The target is a DUF3592 domain-containing protein from Roseobacteraceae.

Target sequence: MASGNMTARDFLWLVPAGIALIVLMSWRAADEARIARDGLRLQARIEALHADMIGTDSAHFSADYSFDLAGQTHHARGVTIGANNHDDWSVGDTIEVWVMPDAPSRTGVVNRSNMAPVRVGRLLGGLLIAGGLIGFAWRRRSPG

Its site combines a largely hydrophobic helical surface with a more polar region of loops and strands. The binder is a 92-residue minibinder with three helices.

Starting binder sequence: SAKEAFKAFLRILLKVMDIFLKILKYEIKLLKEYKEALENGPDDEEILKYAYRFPYVDPDPGEIQRVIIIYEVVYKVLKRIYEKLSEFLENL

Every structure and binding effect described here is computed, not measured. Each mutant carries one mutation in the binder and is compared with the template, the best design so far.

## Mutant 1: E33D

Q: Would E33D be considered an affinity-maturing change?

A: No, predicted affinity stays flat. In helix 1, E33 rests against target loop residue G55. The shorter aspartate makes no lasting contact, while binder Y26 picks up target I54. The G55 contact seems dispensable, and the template keeps E33.

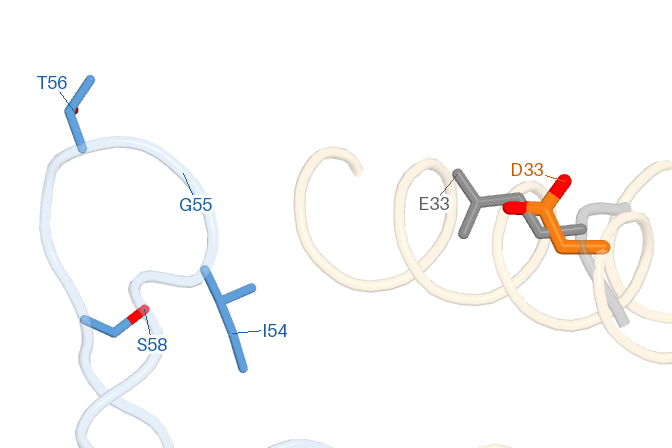
E33D near target I54, G55, T56 and S58, with the old side chain gray, the new one orange and target residues blue. Throughout, dashed lines are the polar contacts of just the one model drawn; the text follows the consensus of the predictions, so the two can differ.

## Mutant 2: V16T

Q: What's the verdict on V16T?

A: Neutral, with predicted binding unchanged. This helix 1 valine lies against target L123, L124 and L127. Threonine is similar in shape and reaches the same leucines, which probably explains why its hydroxyl is tolerated. V16 stays.

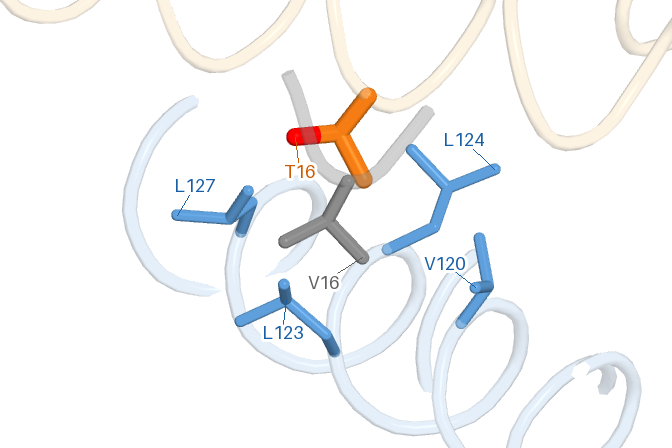
V16T with target V120, L123, L124 and L127.

## Mutant 3: L92N

Q: Consider L92N. Does it raise, lower, or preserve binding to the target?

A: The prediction is that it preserves it. The binder's last residue loses its hold on target W138 when it becomes polar. Binder F88 takes up contact with that tryptophan as binder F6 lets go, so this end appears able to rearrange. L92 stays.

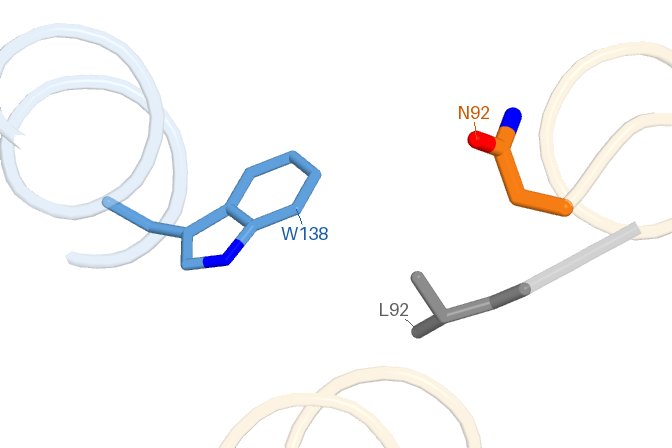
L92N beside target W138.

## Mutant 4: I23L

Q: Would the binder bind better or worse after I23L?

A: Neither, it is expected to be similar. I23, in helix 1, meets target P117 and V120. Leucine branches differently and keeps only V120, but that hydrophobic contact may be enough. The template retains I23.

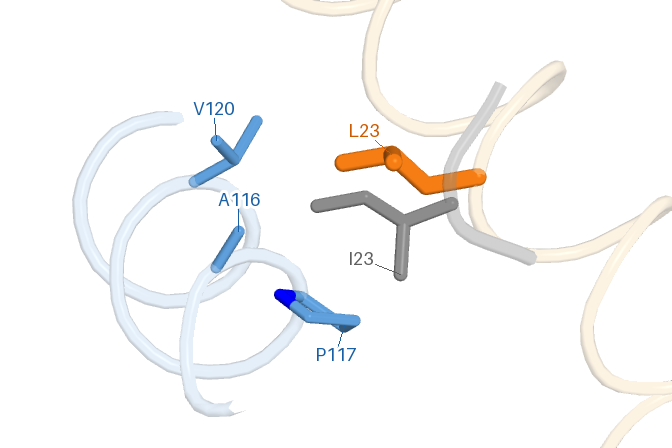
I23L with target A116, P117 and V120.

## Mutant 5: K29R

Q: Does K29R count as affinity maturation?

A: No, computed affinity holds level. K29, in helix 1, only grazes target T56 and D57. Arginine keeps the positive charge but finds no stable partner, so there seems little to gain or lose. K29 stays.

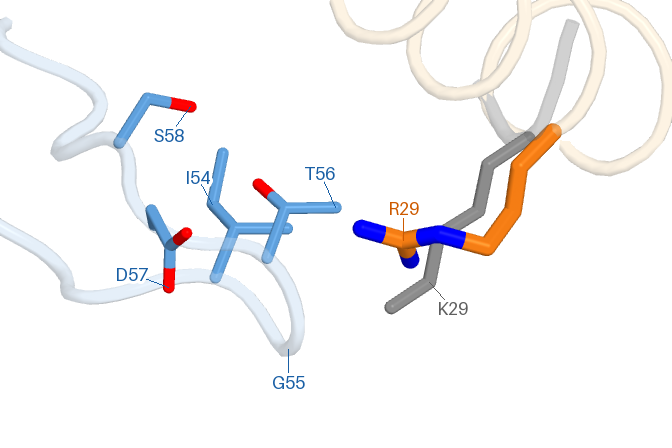
K29R near the target loop from I54 to S58.

## Mutant 6: R53K

Q: What's the verdict on R53K?

A: Neutral: modelled binding is much the same. R53, in helix 2, has no persistent contact with the target, and lysine merely brushes target G78. Neither flexible, positive side chain seems to find a use here, and the template is unchanged.

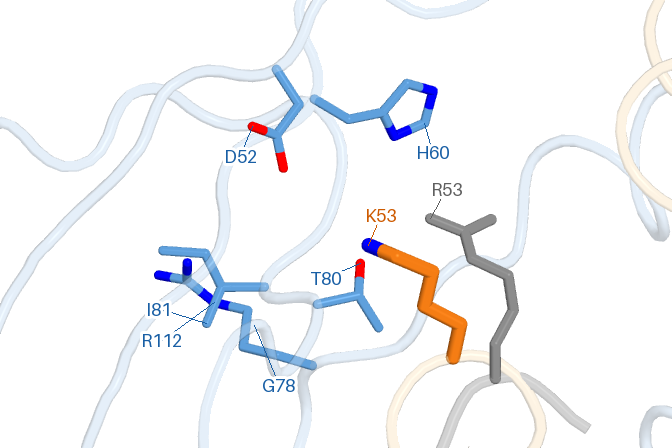
R53K with target D52, H60, G78, T80 and R112.

## Mutant 7: R53Y

Q: Consider R53Y. Is binding raised, lowered, or preserved?

A: Raised, according to the prediction. Where arginine was unengaged, tyrosine lies against target H60, and its backbone hydrogen bonds to target R112. Binder K22 also gains a salt bridge with target D57, and binder Y26 and Y52 meet target I54 and G78, respectively. The rigid ring plausibly helps seat helix 2 against the target's strands. This mutant becomes the template.

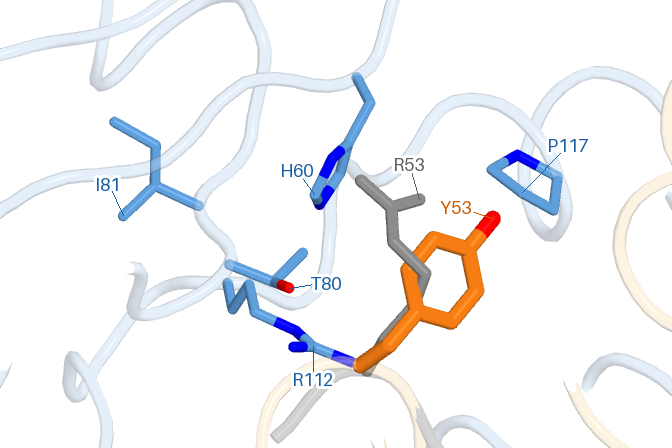
R53Y with target H60, T80, I81, R112 and P117.

## Mutant 8: Y53F

Q: Would the binder bind better or worse after Y53F?

A: Worse, the prediction suggests. Phenylalanine still meets target H60, but the backbone hydrogen bond to target R112 disappears. Binder K22, L48 and P55 also lose their respective contacts with target D57, S105 and R112. Only a hydroxyl has been removed, and the lost bond at position 53 comes from the backbone, so the hydroxyl may act indirectly by positioning the residue. Y53 stays.

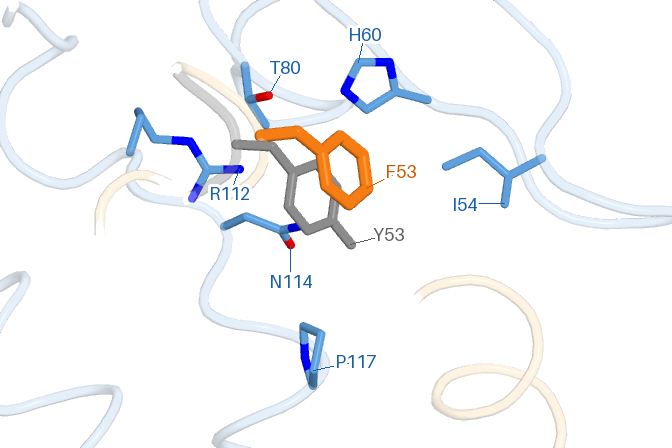
Y53F with target I54, H60, T80 and R112.

## Mutant 9: E87V

Q: Would E87V be considered an affinity-maturing change?

A: No, predicted affinity hardly moves. E87, in helix 3, hydrogen bonds to the backbone of target G4. Valine simply rests against that glycine, and binder L85 gains contact with target M6. These changes may offset each other, or the bond may matter little. E87 stays.

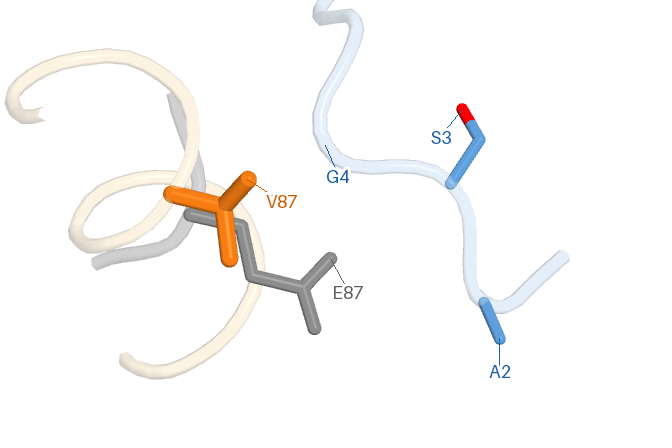
E87V near target A2, S3 and G4.

## Mutant 10: E87Q

Q: What's the verdict on E87Q?

A: Neutral, with no real change in computed binding. Glutamine drops the charge and the bond to target G4, and only skims target N5. Together with the valine result, this suggests that the bond is expendable. The template keeps E87.

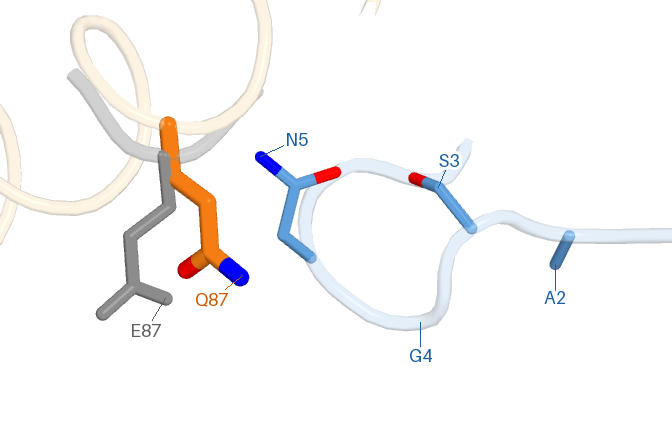
E87Q near target A2, S3, G4 and N5.

## Mutant 11: E27N

Q: Consider E27N. Does it raise, lower, or preserve binding?

A: It lowers predicted binding. E27, in helix 1, forms a salt bridge with target R28 and leans on target P117. The shorter, neutral asparagine hardly reaches either, and the bridge from binder K22 to target D57 also goes. Charge and reach probably both matter, though this mutation cannot separate them. E27 stays.

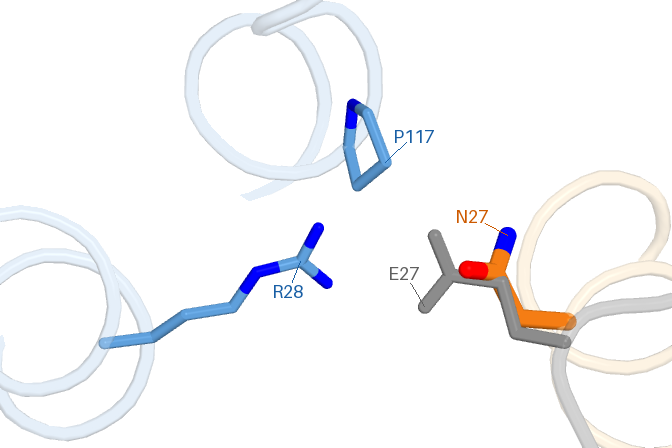
E27N with target R28 and P117.

## Mutant 12: Y26W

Q: Would the binder bind better or worse after Y26W?

A: It is expected to bind worse. Y26, in helix 1, sits against target I54, whereas tryptophan contacts and hydrogen bonds to target S58. Binder K49 gains a salt bridge with target D52, but binder K22, E27 and L48 lose their respective contacts with target D57, P117 and S105. The larger ring seems to shift the surrounding interface at a net cost. Y26 stays.

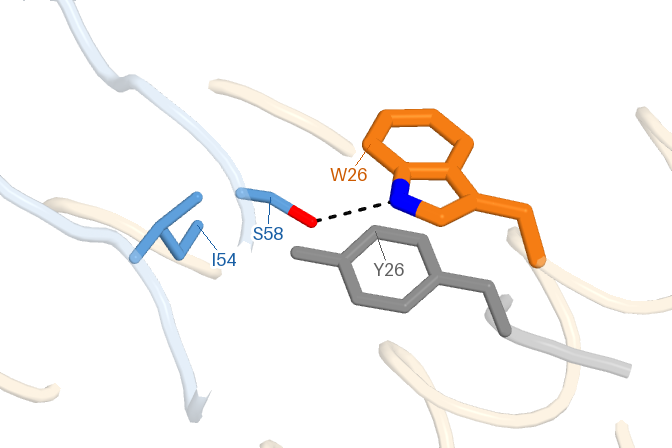
Y26W with target I54 and S58.

## Mutant 13: Y26F

Q: Is Y26F an affinity-maturing change?

A: No, modelled affinity stays flat. Phenylalanine meets target I54 just as tyrosine does. In this template, the size of the ring appears to matter more than its hydroxyl. Y26 is retained.

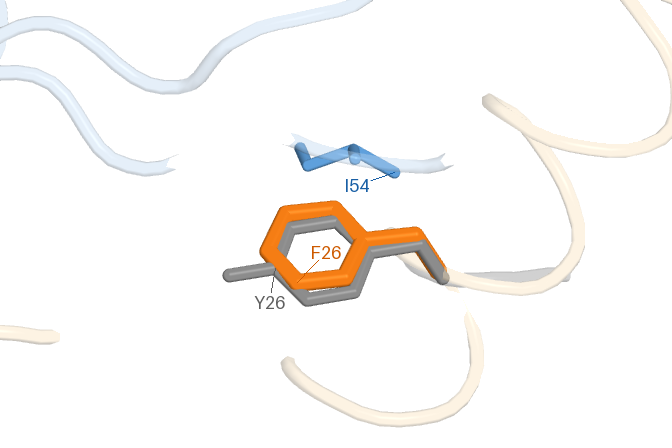
Y26F beside target I54.

## Mutant 14: Y53L

Q: What's the verdict on Y53L?

A: Unfavourable, with weaker predicted binding. Leucine contacts target I54, giving up target H60 and the backbone bond to target R112. Binder Y26 moves from target I54 to S58, and binder K29 replaces K22 as the partner of target D57. As with phenylalanine, hydrophobicity alone seems unable to reproduce the fit of tyrosine. Y53 stays.

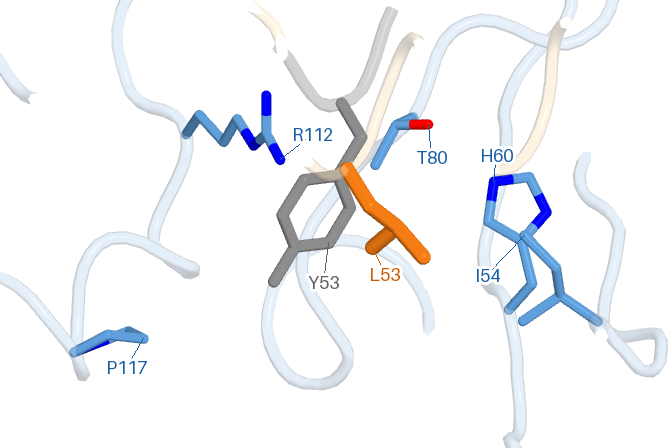
Y53L with target I54, H60, T80 and R112.

## Mutant 15: I19E

Q: Consider I19E. Does it raise, lower, or preserve binding?

A: It raises predicted binding. I19, in helix 1, makes only glancing contact with target V120. Glutamate lies against V120 and the target's loop at G55 to D57, hydrogen bonding to the backbone of T56, D57 and S58 and to the S58 side chain. Binder K22 trades its salt bridge with target D57 for a hydrogen bond to target T56, and binder I23 gains target I54.

A carboxylate is well suited to accepting hydrogen bonds from backbone NH groups, which likely outweighs repulsion from the nearby target D57. This mutant becomes the template.

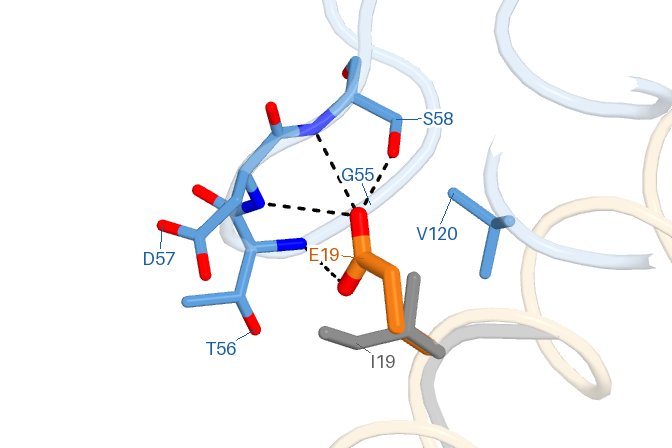
I19E with target G55, T56, D57, S58 and V120.

## Mutant 16: F20V

Q: Would the binder bind better or worse after F20V?

A: Far worse, by prediction. F20, in helix 1, spans target L21, M25, V120, G121 and L124. The small valine keeps only V120 and L124. Binder L78 gains contact with target L124, but binder E19 loses its bonds to the backbone of target T56 and D57. Removing the ring probably leaves a hydrophobic hollow underfilled and loosens the neighbouring grip on the loop. F20 stays.

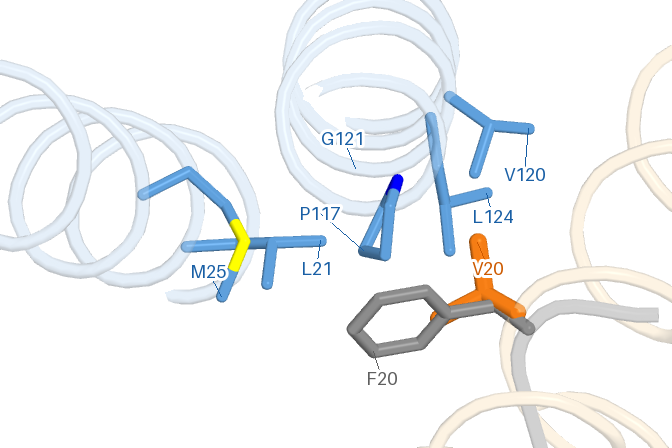
F20V with target L21, M25, V120, G121 and L124.

## The overall best design

The best design carries R53Y and I19E, and is predicted to bind far better than the starting binder.

Final binder sequence: SAKEAFKAFLRILLKVMDEFLKILKYEIKLLKEYKEALENGPDDEEILKYAYYFPYVDPDPGEIQRVIIIYEVVYKVLKRIYEKLSEFLENL

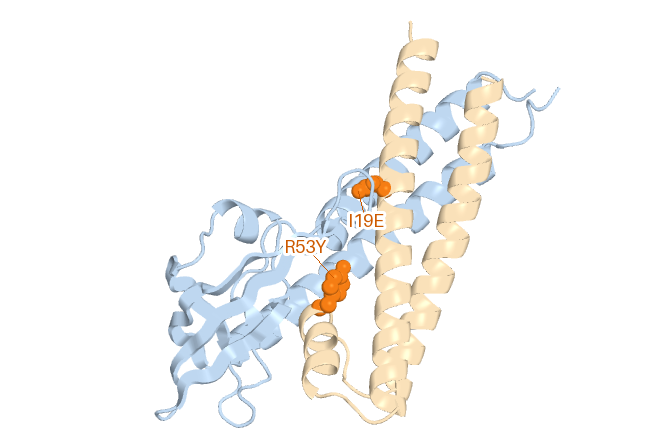
The whole final complex, with the target pale blue, the binder pale orange and the side chains that differ from the start as orange spheres.

## What this target wants

The predictions favor a large hydrophobic side chain at binder position 20, where phenylalanine reaches across the target's helices. Binder F6, F9, L13, M17, I81, L85 and F88 extend this hydrophobic face in the model, though none is tested by mutation.

In the more polar region, they favor glutamate at binder position 19 to hydrogen bond with the target's T56 to S58 loop, and glutamate at 27 to pair with target R28. Binder position 53 does best with tyrosine against target H60, while 26 accepts either tyrosine or phenylalanine against target I54.

The substitutions tried at binder positions 16, 23, 29, 33, 87 and 92 make little predicted difference. The changes to avoid, on these predictions, are shrinking F20, replacing E27 with a short neutral residue, enlarging Y26 to tryptophan, and exchanging Y53 for a purely hydrophobic side chain.